The starting design was a helical minibinder of 73 residues, set against a bacterial DUF2442 domain-containing protein. Its structures and outcomes are all computed: binding effects were predicted from modelled interfaces, and nothing was measured.

Target sequence: MTRVSSPSPVFVKALENYRLFLRFDNQEERIFDVTPYLKDTFFASLANPVIFNTVKTNGLTVEWMGNIDICPDELYENSKPL

Starting binder: MSAVEEVIAILERALKEGESPEEYEAGLNEAIELARKYKLEVTEEIQREAAERPDLSAGSRIFFMIKRLKAAQ

The two are predicted to dock like this:
């Protein structure tokens, strides 16, 4: 069985307006908009800038404090090239 | 209610009512087992992702499973 997996972020930086700058291990640089996720209870705490700014890479994807992360396929598929 | 909608309902309840990682994980497992029972084709990819990426939080996995199941309808 051949598995297709999305690239993993190796760098993340919180930007204004709930966006993330991401550089992936395939050398792509992309912008991910977190805003659509903030209406969901699981992600709602990210609306707090103190929490939003804790974002970091964890070797698979990005994560924030509070055990919040985003599936790497979602991160890559729904980001836009820089 | 269709089979996919039943799986989604389990996931949505787990996400709304969960108060701990253990509760999220229990709901996710219930939904995955039901999806396997119904042999839902769209969940084969989701189940593969869940099995191969065990270090994602259960809450995140629930959220994205709901999103993908809804998109498949």
């Amino acid at each position: 069985m051949t598995r297709v997996s999305s690239p993993s972020p190796v760098f993340v930086k919180a930007l204004e307006n709930y966006r993330l700058f991401l550089r992936f291990d395939n050398q792509e640089e992309r912008i991910f908009d977190v805003t659509p996720y903030l209406k969901d209870t699981f992600f709602a705490s990210l609306a707090n800038p103190v929490i939003f700014n804790t974002v970091k890479t964890n070797g698979l994807t990005v994560e924030w404090m509070g055990n919040i992360d985003i599936c790497p396929d979602e991160l890559y598929e729904n980001s836009k090239p820089l | 209610m269709s089979a996919v909608e039943e799986v989604i309902a389990i996931l949505e309840r787990a996400l709304k009512e969960g108060e701990s990682p253990e509760e999220y994980e229990a709901g996710l497992n219930e939904a995955i087992e039901l999806a396997r029972k119904y042999k839902l084709e769209v969940t084969e990819e989701i189940q593969r992702e869940a099995a191969e990426r065990p270090d994602l939080s259960a809450g995140s996995r629930i959220f994205f499973m709901i999103k993908r199941l809804k998109a498949a309808q």

The binder sat mainly on its fourth helix and the preceding loop. From the loop, Arg53 and Leu56 lay against the target's Leu60 and Pro72, with Arg53 also forming a salt bridge to Asp73. The binder's Ser57 and Ser60 hydrogen-bonded to the target's Asp69. Along the helix, Phe63 met the target's Tyr37, Asp40 and Phe43, while Phe64 and Lys67 reached its Glu74. Each trial mutated the incumbent, the best design so far.

Trial 1 changed arginine 53 to tyrosine, aspartate 55 to isoleucine, serine 60 to tyrosine and lysine 67 to serine, and came out behind in the prediction. No reliable pose emerged. The mutations removed the charges that paired with the target's Asp73 and Glu74 and put a ring where a small serine had met Asp69, any of which could have mattered.

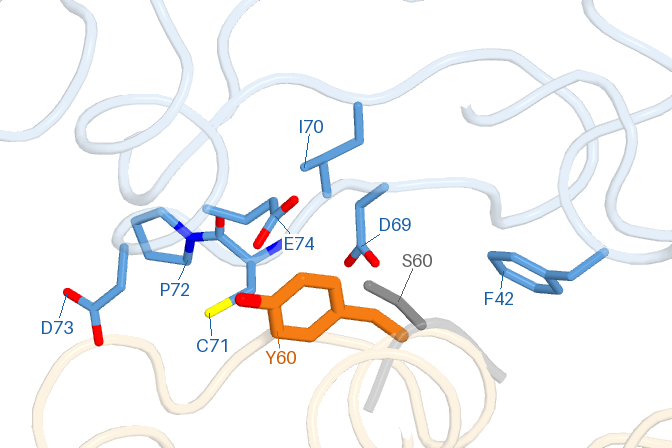
Serine 60 to tyrosine, overlaid on the incumbent's pose near target Phe42 and Asp69, with the old side chain gray, the new one orange and target residues blue. These views use one predicted model apiece and draw its polar contacts as dashes; only those that persist from model to model count as bonds in the text.

In trial 2, arginine 53 to tryptophan with serine 60 to lysine ranked lower, and the binder's placement was uncertain. Tryptophan cannot replace the salt bridge to the target's Asp73. Lysine would complement its Asp69 in charge, but may have been too long for the space.

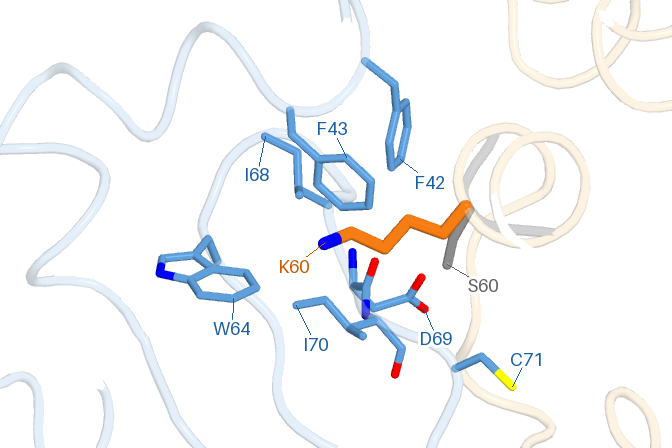
Serine 60 to lysine, overlaid on the incumbent's pose beside target Phe42, Asp69 and Ile70.

Trial 3 made one mutation, serine 60 to alanine, and the modelled interaction got weaker. Alanine lacks the hydroxyl that had bonded to the target's Asp69. The starting design may have depended on that bond, though there was no trustworthy pose to check.

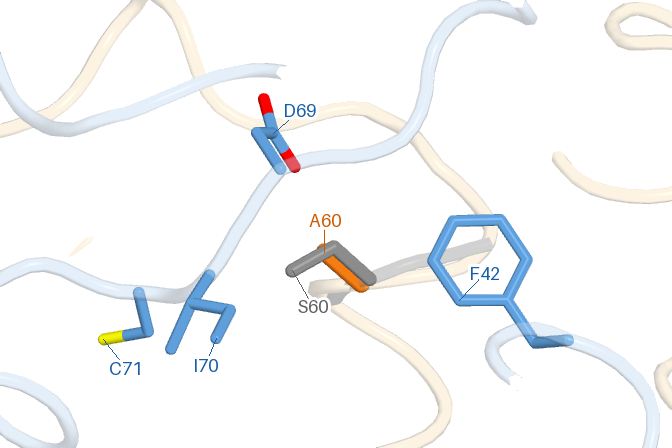
Serine 60 to alanine, overlaid on the incumbent's pose near target Phe42 and Asp69.

Trial 4 combined leucine 15 to phenylalanine, glutamate 49 to aspartate, lysine 67 to leucine and arginine 68 to alanine, a set expected to reduce affinity. The pose was unresolved. Leucine gave up the salt bridge to the target's Glu74, position 49 kept the negative charge that had sat near its Asp73, and position 15 grew bulkier beside its Phe42.

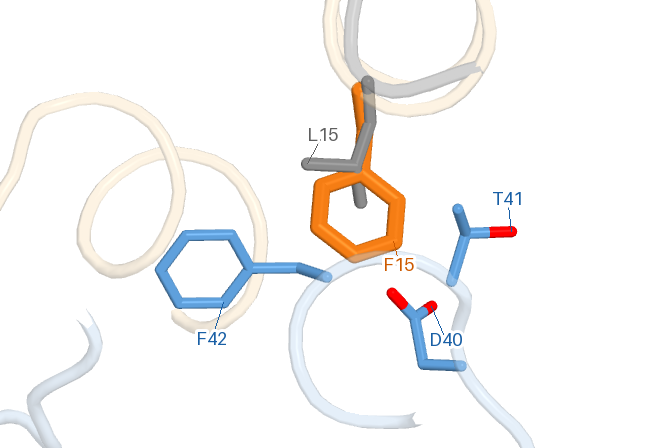
Leucine 15 to phenylalanine, overlaid on the incumbent's pose by target Asp40, Thr41 and Phe42.

With arginine 53 to valine and leucine 56 to histidine, trial 5 fell behind in the prediction. Both original side chains had covered the target's Leu60 and Pro72. A short valine and a more polar histidine probably suited that greasy patch less well, although the model could not place this variant with confidence.

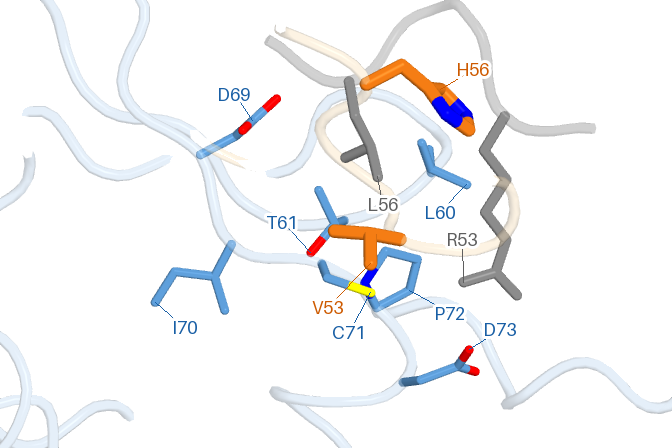
Arginine 53 to valine and leucine 56 to histidine, overlaid on the incumbent's pose near target Leu60, Pro72 and Asp73.

Trial 6 changed aspartate 55 to phenylalanine, and the modelled interaction got stronger. This loop aspartate had only grazed the target's Leu60 and Asp69, whereas the ring settled against Leu60, Thr61 and Pro72. The likely benefit was covering nonpolar surface while removing a negative charge from an acidic neighbourhood. Phe55 was carried forward.

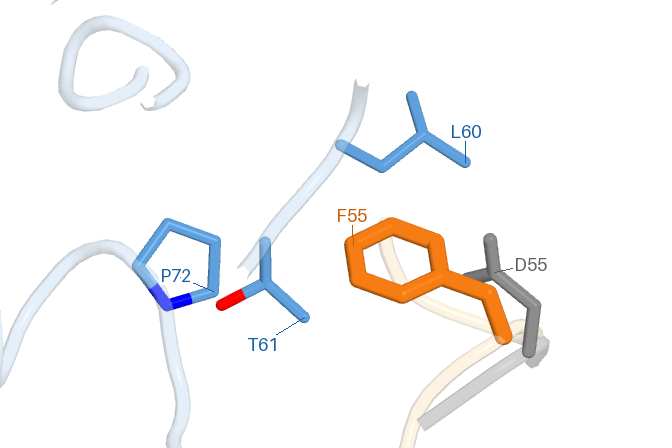
Aspartate 55 to phenylalanine, with target Leu60, Thr61 and Pro72.

Serine 57 to tyrosine, in trial 7, ranked lower. This loop serine had held the target's Asp69 through both backbone and side chain. A large ring probably could not keep that close geometry, and no dependable pose was found.

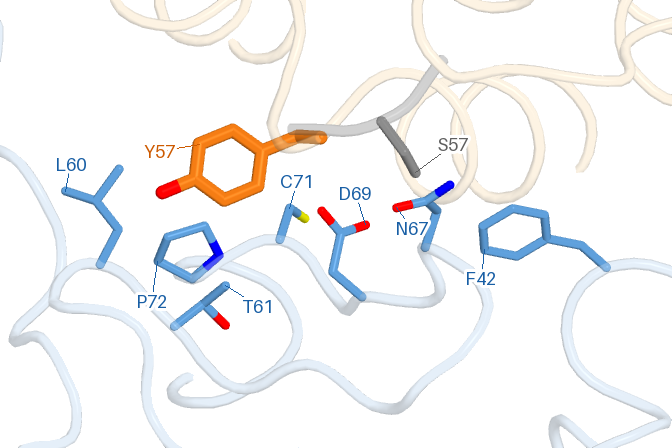
Serine 57 to tyrosine, near target Asn67, Asp69 and Cys71.

Trial 8 paired arginine 48 to tyrosine with leucine 56 to aspartate and was expected to reduce affinity sharply. Arg48, in the third helix, had lain against the like-charged Arg3 of the target, and Leu56 against its Cys71. The variant had no clear pose, but swapping a hydrophobic contact for a carboxylate near the target's Asp69 was a plausible cost.

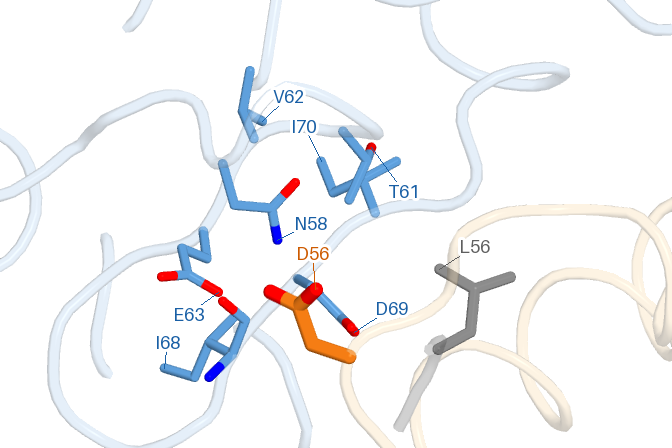
Leucine 56 to aspartate, overlaid on the incumbent's pose near target Thr61, Asp69 and Ile70.

Trial 9, proline 54 to leucine with phenylalanine 64 to tyrosine, came out ahead in the prediction. Position 54 made no lasting target contact either way. Tyr64 stayed on the target's Cys71 but left Glu74, which the binder's Phe63 took up in exchange for Asp40. The binder's Ser60 gained a hydrogen bond to the backbone of target Asp69. A small reseating may explain the gain, but neither mutation was isolated. Both entered the incumbent.

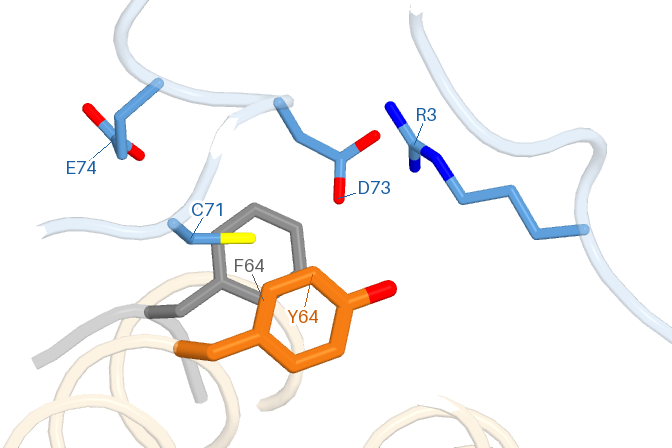
Phenylalanine 64 to tyrosine, with target Cys71, Asp73 and Glu74.

Trial 10 changed tyrosine 24 to lysine, glutamine 47 to leucine, serine 60 to alanine and alanine 72 to leucine, and was expected to enhance affinity. Lys24 touched the target's Phe42, as tyrosine had, while neither new leucine made steady contact. Ala60 gave up the hydrogen bonds to target Asp69 but nestled against it and Ile70. Elsewhere, the binder's Tyr64 gained a hydrogen bond to Asp73, Leu56 reached Pro72, and Phe63 regained Asp40.

All four mutations were kept. Alanine 60 had ranked lower alone in trial 3, so either the new background accommodated it or its companions outweighed its cost.

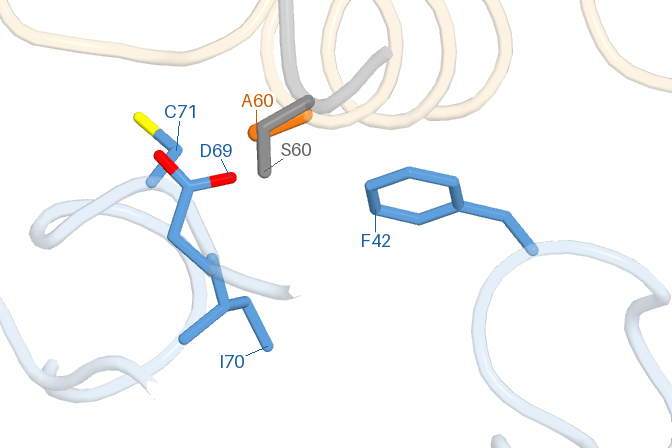
Serine 60 to alanine, with target Phe42, Asp69 and Ile70.

Trial 11 restored starting residues through leucine 54 to proline, phenylalanine 55 to aspartate, alanine 60 to serine and leucine 72 to alanine, and ranked far lower. Ser60 recovered a hydrogen bond to the target's Asp69, but position 55 lost Pro72 and Tyr64 lost its bond to Asp73. Given trial 6, removing Phe55 probably contributed.

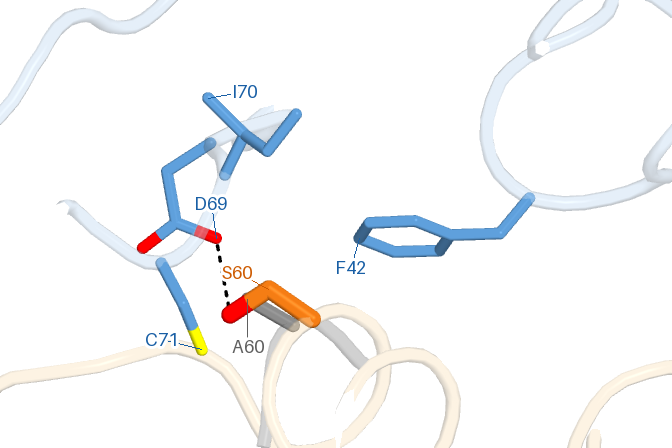
Alanine 60 to serine, with target Phe42, Asp69 and Ile70.

In trial 12, arginine 48 to glutamate made the modelled interaction much weaker and left the pose undetermined. Arg48 had no steady target contact in this incumbent, so the contacts did not explain it. Reversing a charge may have unsettled the binder's glutamate-rich third helix or added repulsion from the acidic target surface.

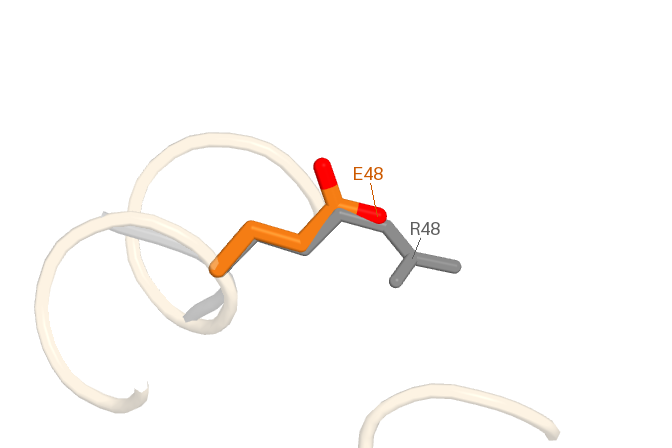
Arginine 48 to glutamate, overlaid on the incumbent's pose, with no target residue close enough to draw.

Leucine 56 to alanine and phenylalanine 63 to tryptophan put trial 13 behind in the prediction. Trp63 kept the old ring's partners, added the target's Phe42 and hydrogen-bonded to its Asp40. Ala56, however, lost Thr61 and Pro72, and the binder's Tyr64 lost its bond to Asp73. Those losses may have outweighed anything the larger ring offered.

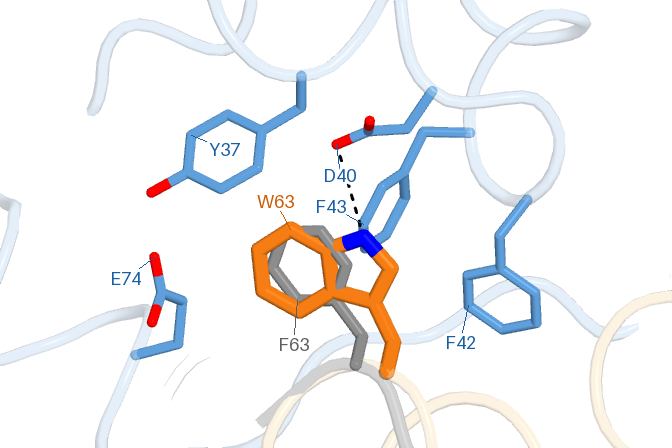
Phenylalanine 63 to tryptophan, among target Tyr37, Asp40, Phe42, Phe43 and Glu74.

Trial 14 changed glycine 59 to phenylalanine, alanine 60 to arginine, phenylalanine 63 to isoleucine and tyrosine 64 to isoleucine, and ranked much lower. No credible pose remained. The fourth helix had gained bulk at two small positions and lost both rings, including the tyrosine that bonded to the target's Asp73 and Glu77, so its shape probably no longer matched.

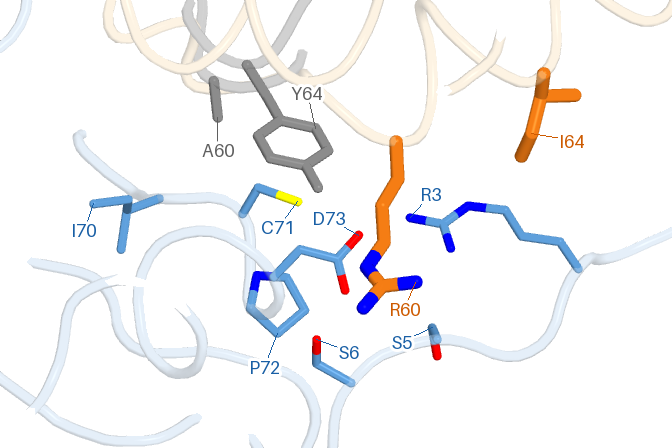
Alanine 60 to arginine and tyrosine 64 to isoleucine, overlaid on the incumbent's pose near target Ile70, Cys71 and Asp73.

For trial 15, lysine 24 to tyrosine, phenylalanine 55 to proline, alanine 60 to serine and tyrosine 64 to histidine were together expected to reduce affinity greatly. The pose was unreliable. Proline offered less surface to the target's Leu60 and Pro72, and histidine, though able to donate a hydrogen bond, may have been too short to reach its Asp73 and Glu77.

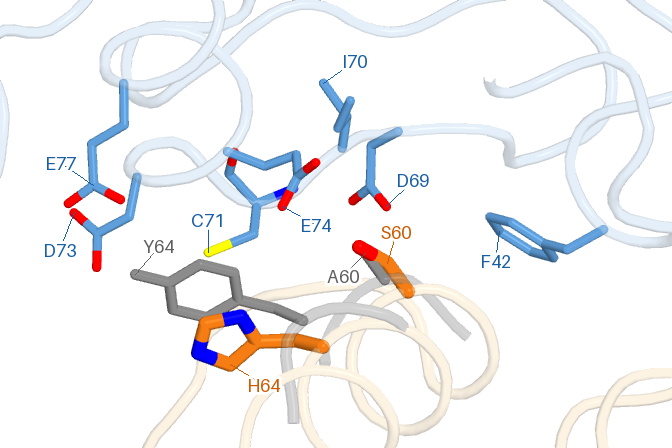
Alanine 60 to serine and tyrosine 64 to histidine, near target Asp69, Asp73 and Glu77.

Trial 16, alanine 60 to glycine with tyrosine 64 to valine, came out far behind in the prediction. Gly60 only brushed the target's Phe42 and Asp69, and Val64 scarcely reached its Cys71. The binder shifted, separating Arg53 from target Asp73, Phe55 from Pro72 and Glu49 from Arg3. Shrinking these helix residues apparently removed support for the loop as well.

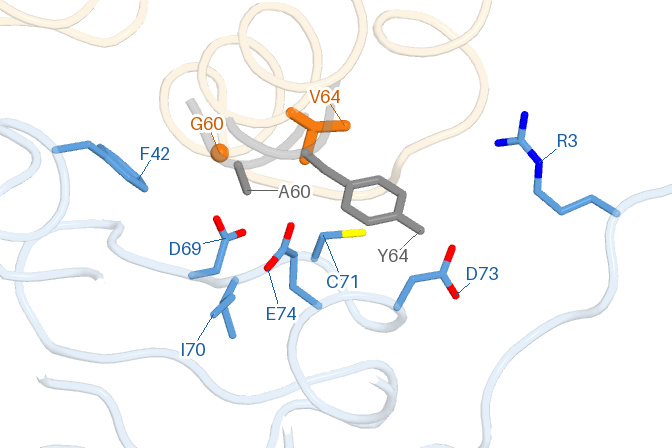
Alanine 60 to glycine and tyrosine 64 to valine, with target Phe42, Asp69 and Cys71.

Trial 17 introduced glutamate 49 to asparagine, phenylalanine 55 to leucine, glycine 59 to proline and tyrosine 64 to phenylalanine, and the modelled interaction weakened greatly. Phenylalanine lacked the hydroxyl that had engaged the target's Asp73 and Glu77, and proline could have distorted the fourth helix. With four mutations and no settled pose, the cause stayed open.

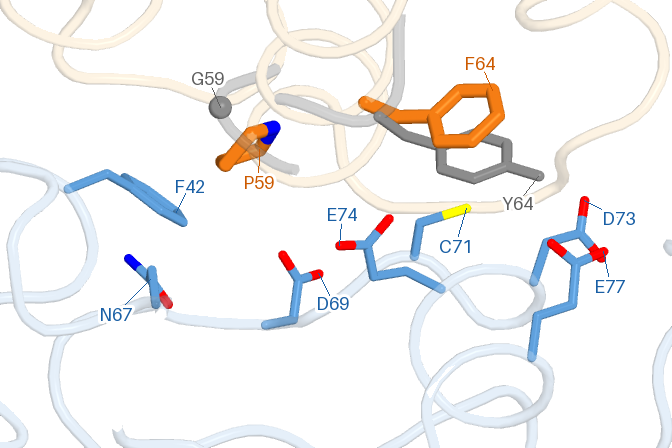
Glycine 59 to proline and tyrosine 64 to phenylalanine, near target Phe42, Asp73 and Glu77.

In trial 18, glutamate 52 to phenylalanine with arginine 53 to glutamine ranked lower. Position 52 had no steady contact before or after. Gln53 escaped the like charge of the target's Arg3 but lost the salt bridge to its Asp73 and only skimmed Cys71, while the binder's Glu49 left Arg3. The bridge was probably worth more than the repulsion cost.

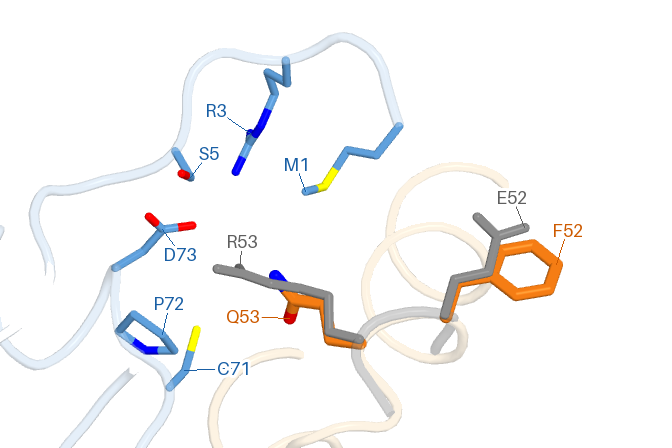
Glutamate 52 to phenylalanine and arginine 53 to glutamine, with target Arg3, Cys71 and Asp73.

Trial 19 combined alanine 60 to glutamate with tyrosine 64 to valine, and fell far behind in the prediction. It yielded no convincing pose. Glutamate presumably brought bulk and negative charge against the target's Asp69, while valine again could not supply the tyrosine's hydrogen bonds.

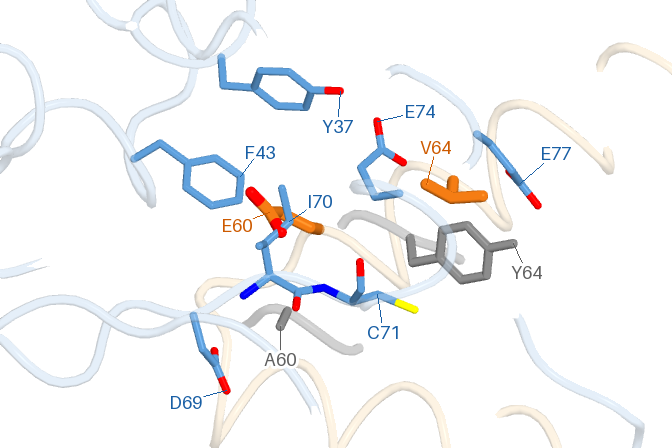
Alanine 60 to glutamate and tyrosine 64 to valine, overlaid on the incumbent's pose near target Asp69, Ile70 and Glu77.

The best design was therefore the one from trial 10, carrying Lys24, Leu47, Leu54, Phe55, Ala60, Tyr64 and Leu72. It ranked far higher than the start, and its predicted interface was confident.

Final binder: MSAVEEVIAILERALKEGESPEEKEAGLNEAIELARKYKLEVTEEILREAAERLFLSAGARIFYMIKRLKALQ

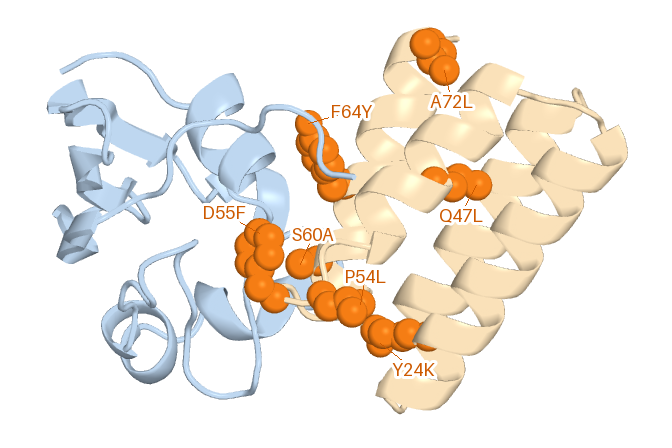
The final complex, with the target pale blue, the binder pale orange and side chains that differ from the start shown as orange spheres.

The predictions favored a binder that covered this target's nonpolar patches and met its acids with positive charges or hydrogen-bond donors. In the loop, that meant hydrophobic side chains at 55 and 56 over the target's Leu60, Cys71 and Pro72, with Phe55 the only gain traced to a single mutation. It also meant arginine at 53 for target Asp73 and a compact serine at 57 for Asp69.

In the fourth helix, they favored a small residue at 60, a ring at 63 against the target's Tyr37 and Phe43, tyrosine at 64 for its Asp73 and Glu77, and lysine at 67 for its Glu74. These preferences rested mostly on combined mutations, and the choice of alanine or serine at 60 may depend on context. The predictions argued against bulk at binder positions 57 and 60, acids at 48, 55, 56 or 60, shrinking Leu56 or Tyr64, and giving up the salt bridges to the target's Asp73 and Glu74.